# Antibody Fv designs against a Nitrospirillum acyl carrier protein

Target, acyl carrier protein from Nitrospirillum (residues unprefixed): MDDIPARIRRIVVRQLGVPEDALSNDMSFVDDLGADSLDAMEMVLAFEGEFGCPISDEAIRKMITVRDAASYIAANQ

Starting Fv (heavy chain H:, light chain L:, each numbered sequentially): VH: EVQLVESGGGLVQPGGSLRLSCAASGFTFSDYAMSWVRQAPGKGLEWVSVIYDNGNTYYADSVKGRFTISRHNSKNTLYLQMNSLRAEDTAVYYCARIDLRSDVWGQGTTVTVSS VL: DIVMTQSPSFLSASVGDRVTITCRASQGVSILLAWYQQKPGKAPKLLIYAASRLASGVPSRFSGSGSGTEFTLTISSLQPEDFATYYCQQLRSPSSFTFGQGTKLEIK

Predicted structure:
Amino acid sequence: MDDIPARIRRIVVRQLGVPEDALSNDMSFVDDLGADSLDAMEMVLAFEGEFGCPISDEAIRKMITVRDAASYIAANQ
Amino acid sequence: EVQLVESGGGLVQPGGSLRLSCAASGFTFSDYAMSWVRQAPGKGLEWVSVIYDNGNTYYADSVKGRFTISRHNSKNTLYLQMNSLRAEDTAVYYCARIDLRSDVWGQGTTVTVSS
Amino acid sequence: DIVMTQSPSFLSASVGDRVTITCRASQGVSILLAWYQQKPGKAPKLLIYAASRLASGVPSRFSGSGSGTEFTLTISSLQPEDFATYYCQQLRSPSSFTFGQGTKLEIK
């Protein structure tokens, strides 16, 4: 079973340097996890590479939380 | 000190082959995507190829099918195998580390493709 | 491939002038745009990363702005050592890292 949320959380942990046990799916990348605009783009590139899934600028603007990222990737697999 | 050093350039006839090397030091080589960039005499910079830390490779259309990028992580070395060389491949070839926040370039190695 | 187009291709200016170079991408690249300076016989040197962030050791007279498809590099007061060729590069596309054609800056 492909666990898309788990794979996304692993990328977030690596890219933002946050403890995995402190991360929840409802956390905002910017407001809760402190990502700046370059951090956000680094994560987007990592998601595209991990899932083989292009992420448009429009999709990026709507991708606020870990759950949002998981929903987008699942819908575009 | 973070450093990249290219070698292997030289004079080669059209249709010939040449292998470039890039020795990396001062950083964890296996963590970074690595790239080749070339510059023909009097011309601008042209991206040639990239190899990612997972081994995925991509090429500019002008070199697809003729050039092969590779890496040997335990030797901290990047390679470019150039086959079926053409006059338009004449350039200084730079290796570069891909990083969104900084740059590392080598000094370049010169490839001349001429009869 | 994302095509990067710089304007102008040549620029002649005097010491002390304010200089602006533009870079247009054929597709959106967000903020993943770098500016480089290159002097003859040397490797390029990073000036600006992430469209607007000044690289280490680069004088504050250099600045960058823009996002998406339109970007500018500004030199607020041109110095003699700024005589060089300037390149933009996009780093948005995972399969290519294309450069603009360059802008040669000559000092009058």
């Amino acid at each position: 079973m492909d666990d898309i949320p788990a794979r996304i959380r692993r990328i977030v942990v690596r890219q933002l340097g946050v403890p995995e046990d402190a991360l929840s799916n409802d956390m905002s990348f910017v407001d809760d996890l402190g990502a700046d605009s370059l951090d956000a783009m680094e994560m987007v590139l990592a998601f595209e590479g991990e899932f083989g899934c292009p992420i448009s600028d429009e999709a990026i603007r709507k991708m606020i939380t870990v759950r949002d990222a998981a929903s987008y990737i699942a819908a575009n697999q | 000190e973070v450093q990249l050093v290219e070698s292997g350039g030289g004079l080669v006839q059209p249709g010939g082959s040449l292998r470039l090397s890039c020795a990396a030091s001062g950083f964890t080589f296996s963590d970074y995507a690595m790239s080749w960039v070339r510059q023909a005499p009097g011309k601008g910079l042209e991206w040639v190829s990239v190899i990612y830390d997972n081994g995925n490779t991509y090429y500019a259309d002008s070199v697809k099918g003729r050039f092969t990028i590779s890496r040997h992580n335990s030797k901290n070395t990047l390679y470019l195998q150039m086959n079926s060389l053409r006059a338009e491949d004449t350039a200084v070839y730079y290796c570069a580390r891909i990083d969104l926040r900084s740059d590392v370039w080598g000094q370049g190695t010169t490839v001349t493709v001429s009869s | 491939d994302i095509v990067m187009t710089q304007s102008p291709s040549f620029l002649s200016a005097s010491v002390g002038d304010r200089v602006t170079i533009t870079c247009r991408a054929s597709q959106g690249v967000s903020i993943l745009l770098a500016w480089y300076q290159q002097k003859p016989g040397k490797a390029p040197k990073l000036l600006i990363y992430a469209a607007s962030r000044l690289a280490s050791g680069v004088p504050s007279r250099f600045s960058g702005s823009g996002s998406g498809t339109e970007f500018t590099l500004t030199i607020s007061s041109l110095q003699p050592e700024d005589f060089a060729t300037y390149y933009c590069q996009q780093l948005r596309s995972p399969s290519s890292f294309t450069f603009g054609q360059g802008t040669k800056l000559e000092i009058k």

All structures and binding effects described here are predicted by computation rather than measured in experiments.

## Design 1: H:R101T and L:S30P

This pair of mutations gives a large predicted loss against the starting design. In CDR-H3, H:R101 packs against target L38 and forms salt bridges with D39 and E42, while L:S30 in CDR-L1 touches M41. The variant has no reliable pose. Losing the positive charge is a plausible cause, but proline may also contribute.

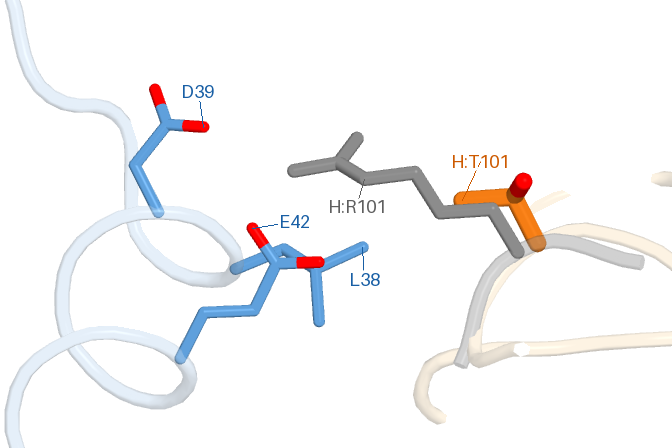
H:R101T overlaid on the earlier pose near L38, D39 and E42, with the old side chain gray, the new one orange and target residues blue. Only one of the repeated predictions is pictured each time, with dashes for its possible hydrogen bonds; some don't hold up in repeat predictions, and the text doesn't count them.

## Design 2: L:R92Y

With L:R92Y, computed binding goes down sharply. The CDR-L3 arginine packs against M41, pairs with E48 and hydrogen-bonds to the I55 backbone. Tyrosine cannot supply the salt bridge, which may explain why no dependable pose emerges.

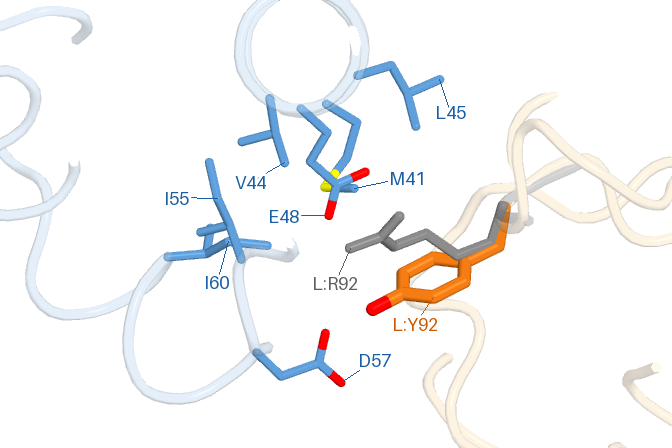
L:R92Y overlaid on the earlier pose near M41, V44, L45, E48, I55, D57 and I60.

## Design 3: H:R101N

The H:R101N variant is expected to be a much weaker binder, and its placement is uncertain. Short, neutral asparagine seems a poor substitute for an arginine that reaches both D39 and E42.

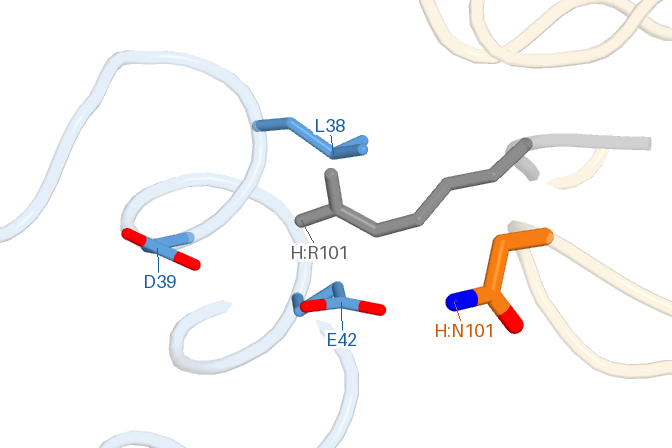
H:R101N with target L38, D39 and E42.

## Design 4: H:D53E and H:S102L

Together, these mutations bring a large predicted loss. Neither H:D53 in CDR-H2 nor H:S102 in CDR-H3 touches the target consistently, yet the variant lacks a reliable pose. The contacts do not explain this.

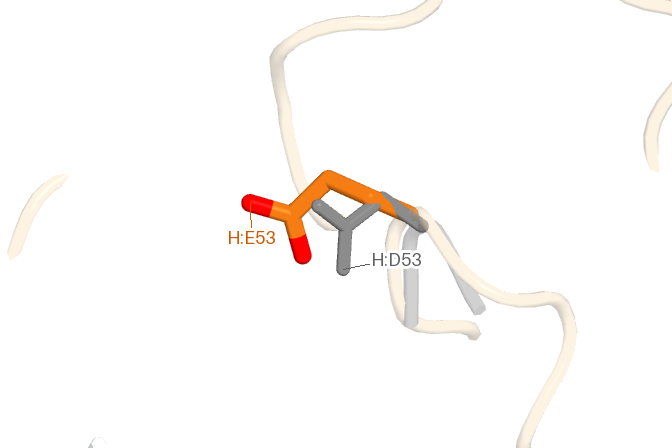
H:D53E overlaid on the earlier pose, with no target residue close enough to draw.

## Design 5: L:L32Q

The modelled interface deteriorates badly with L:L32Q. The CDR-L1 leucine rests against M41 and L45, both on a target helix. Polar glutamine probably suits this hydrophobic patch poorly, and the complex cannot be placed with confidence.

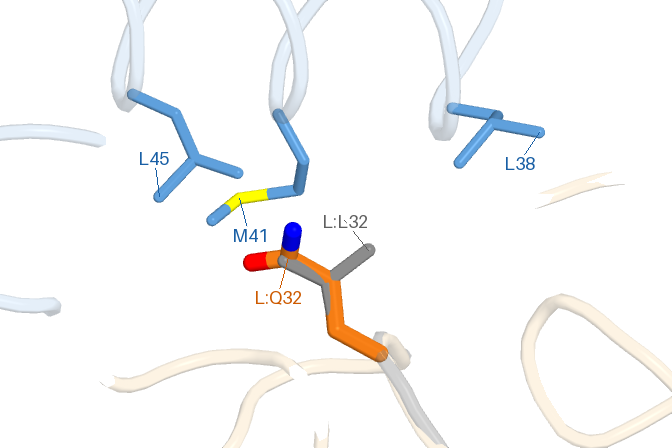
L:L32Q overlaid on the earlier pose near L38, M41 and L45.

## Design 6: L:L91I

L:L91I is predicted to bind far more weakly. Leucine and isoleucine at this CDR-L3 position both just graze L45, so the contacts offer no explanation.

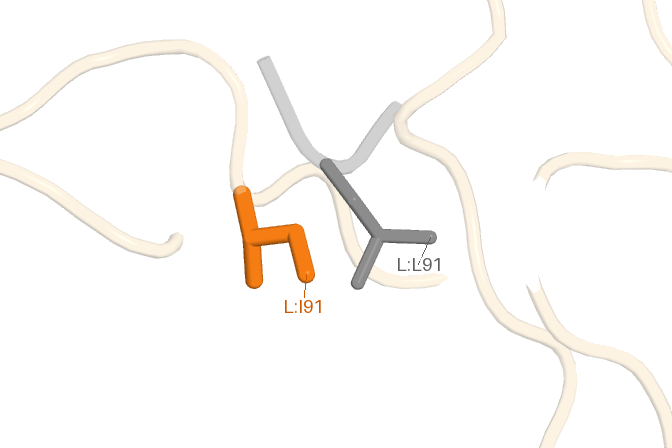
L:L91I, with no target residue close enough to draw.

## Design 7: L:R53S

Computed binding falls steeply with L:R53S. In CDR-L2, the arginine forms a salt bridge with D36, hydrogen-bonds to S37 and packs against L38. Serine keeps no steady contact, and L:I31 also loses L38. This site appears to favor a long, positive side chain.

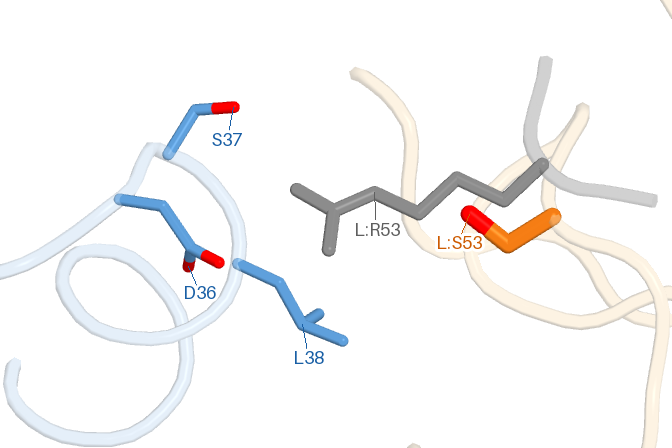
L:R53S with target D36, S37 and L38.

## Design 8: L:R92N

L:R92N produces a large predicted loss, with no trustworthy pose. Like tyrosine, asparagine removes the charge facing E48, and it is probably too short to also reach the I55 backbone. The starting design remains the running best.

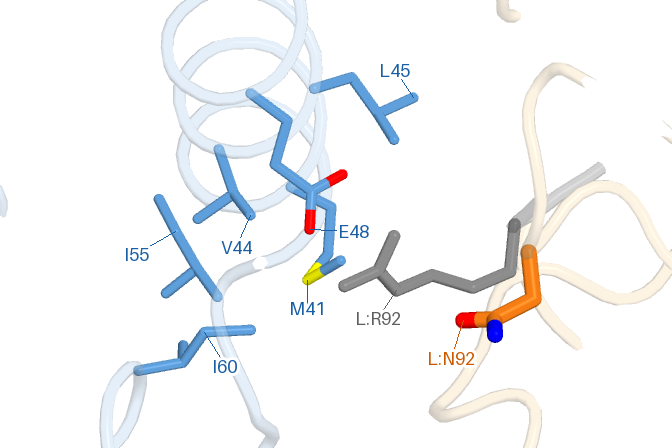
L:R92N overlaid on the earlier pose near M41, V44, L45, E48, I55 and I60.

## Design 9: L:S30N and L:R53K

This variant is expected to be a stronger binder and becomes the running best, carrying both mutations forward. L:N30 keeps serine's packing against M41 and adds a hydrogen bond to D57. L:K53 retains a positive charge but only brushes D36, giving up arginine's firmer contacts, and H:D99 now lies near the like-charged E42. The new hydrogen bond may outweigh these costs, though neither mutation is tested alone.

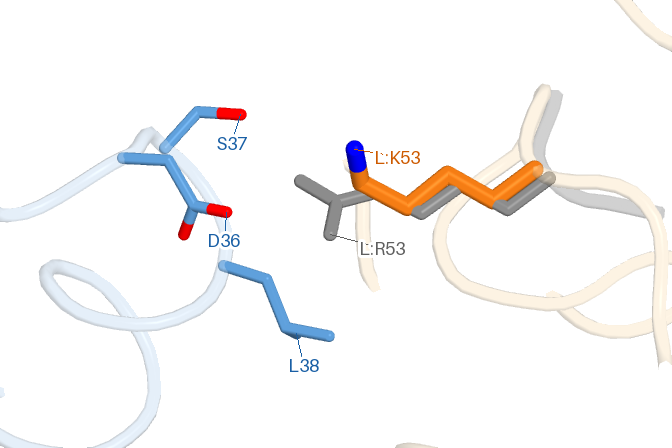
L:R53K with target D36, S37 and L38.

## Design 10: L:I31T

Against the new running best, L:I31T is predicted to bind much more weakly. The CDR-L1 isoleucine packs against S37 and L38, whereas the smaller, more polar threonine makes no lasting contact. The pose shifts, bringing H:D31 against R14, H:D53 into a salt bridge with R14 and H:Y52 against G49. These additions apparently cannot make up for the lost packing.

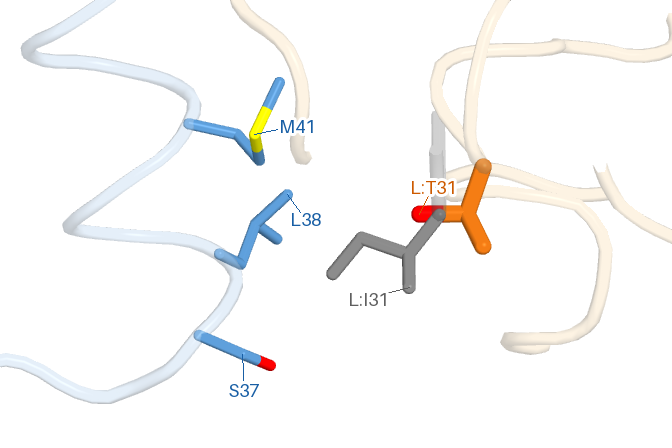
L:I31T with target S37, L38 and M41.

## Design 11: L:Y49L and L:L91R

The modelled interface deteriorates greatly with these two mutations. Framework residue L:Y49 packs against L38, which leucine hardly reaches. L:R91 loses the faint contact with L45, and L:I31 slips off L38. Thinner coverage of L38 may matter, but the two effects cannot be separated.

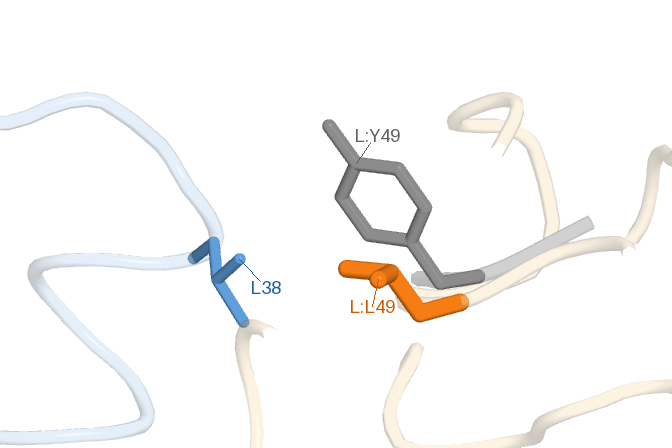
L:Y49L with target L38.

## Design 12: H:L100M and L:Y49V

Computed binding drops heavily for this combination. In CDR-H3, methionine preserves leucine's packing against L38 and E42, but L:V49 has no steady contact. L:I31 loses L38 and L:R92 loses M41. New salt bridges, from H:D53 to R14 and from H:R101 to D36, do not appear to compensate. Suspicion falls on the missing tyrosine ring, although it is never replaced alone.

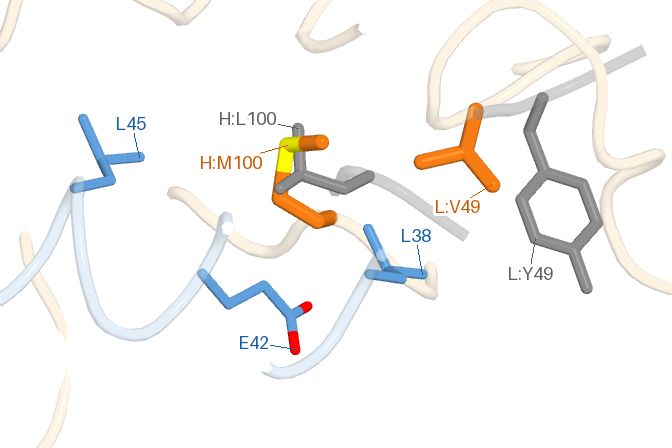
H:L100M and L:Y49V with target L38, E42 and L45.

## Design 13: H:L100Q

H:L100Q gives a predicted gain and joins L:S30N and L:R53K in the running best. Leucine contacts L38 and E42, while glutamine packs against E42 and L45. L:K53 now reaches L38, and H:D99 no longer sits close to E42. Glutamine's amide may suit this border between acidic and hydrophobic surface, and reduced charge repulsion may also help.

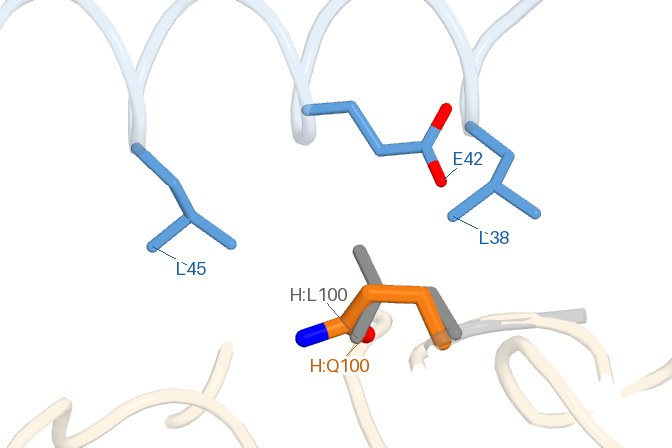
H:L100Q with target L38, E42 and L45.

## Design 14: L:L32T

The L:L32T variant is expected to be a far weaker binder than design 13. Threonine keeps M41 but loses L45, and the salt bridge that L:K53 makes with D36 in the running best disappears. The shorter side chain seems unable to span the hydrophobic patch.

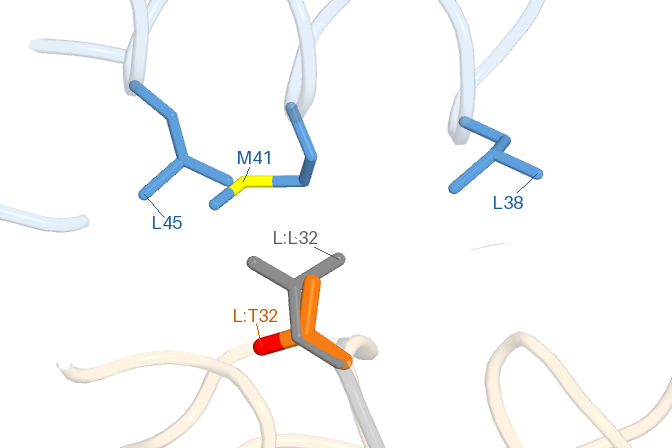
L:L32T with target L38, M41 and L45.

## Design 15: L:L32F

A large predicted loss follows L:L32F. Phenylalanine still touches M41 and L45, but the pose moves: H:Q100 loses L45, L:N30 loses M41 and L:I31 loses S37. H:Y52 meets G49, and H:D53 pairs with R14 while approaching the like-charged E50. Considered alongside glutamine and threonine, this suggests the site needs leucine's size and shape as well as its hydrophobicity.

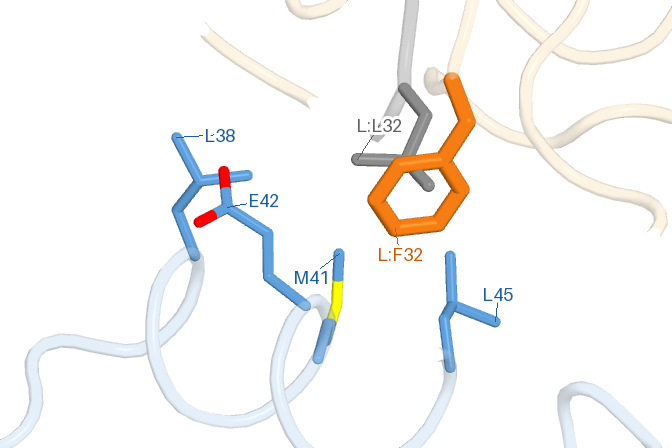
L:L32F with target L38, M41, E42 and L45.

## Design 16: L:I31T

Repeated on the current running best, L:I31T again sends computed binding sharply down. Isoleucine here contacts S37, L38 and M41, and threonine holds none of them. As the pose shifts, L:N30 loses its hydrogen bond to D57, and L:K53 loses D36 and L38. The isoleucine probably helps hold its neighbors in position.

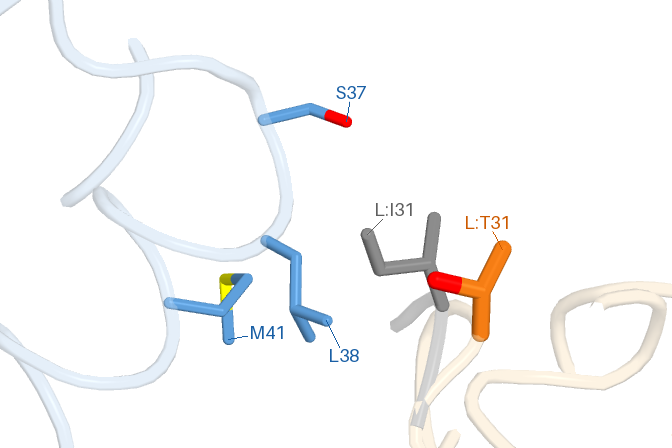
L:I31T with target S37, L38 and M41.

## Design 17: H:Q100H and H:R101Y

This double mutant is predicted to bind far more weakly and has no reliable pose. It replaces the glutamine against E42 and L45, along with the arginine bridging D39 and E42. Design 3 suggests that losing the arginine could be enough, so histidine's own effect is unknown.

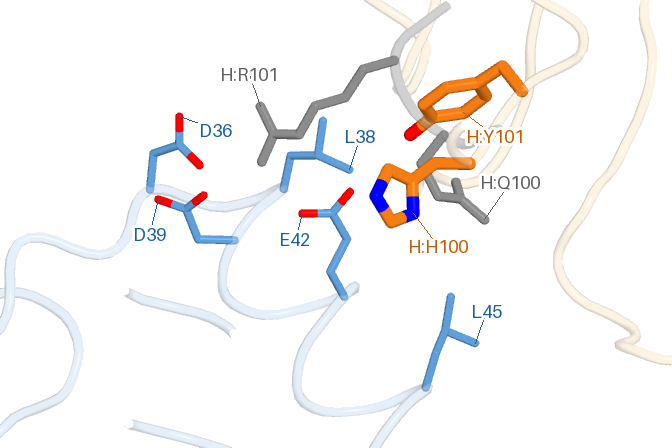
H:Q100H and H:R101Y overlaid on the earlier pose near D36, L38, D39, E42 and L45.

## The final design

Design 13, carrying H:L100Q, L:S30N and L:R53K, is the best overall. Its interface is modelled with confidence, and it is expected to be a much stronger binder than the starting design.

Final sequence: VH: EVQLVESGGGLVQPGGSLRLSCAASGFTFSDYAMSWVRQAPGKGLEWVSVIYDNGNTYYADSVKGRFTISRHNSKNTLYLQMNSLRAEDTAVYYCARIDQRSDVWGQGTTVTVSS VL: DIVMTQSPSFLSASVGDRVTITCRASQGVNILLAWYQQKPGKAPKLLIYAASKLASGVPSRFSGSGSGTEFTLTISSLQPEDFATYYCQQLRSPSSFTFGQGTKLEIK

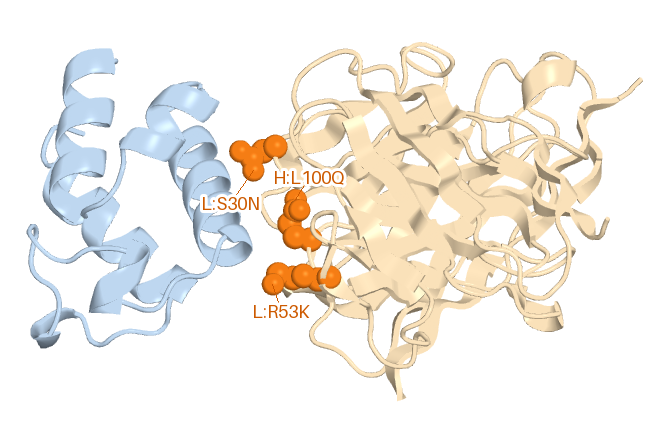
The final complex, with the target pale blue, the binder pale orange and side chains that differ from the start as orange spheres.

## What this target wants from a binder

The predictions favor hydrophobic packing on L38, M41 and L45, with long, positive side chains meeting the surrounding acids. Arginine is preferred at H:101, facing D39 and E42, and at L:92, facing E48 and the I55 backbone. Lysine or arginine suits L:53 beside D36.

For packing, they favor isoleucine at L:31 and leucine at L:32, with L:Y49 and L:A50 covering L38, although the tyrosine is only changed in pairs and the alanine is untested. Glutamine is preferred to leucine at H:100. Asparagine at L:30 reaches D57, but its predicted benefit is seen only together with L:R53K.

The predictions argue against neutralizing the three positive positions, putting smaller or polar residues at L:31 or L:32, or placing phenylalanine at L:32. Even a residue with little target contact, such as L:L91, may not tolerate a conservative mutation.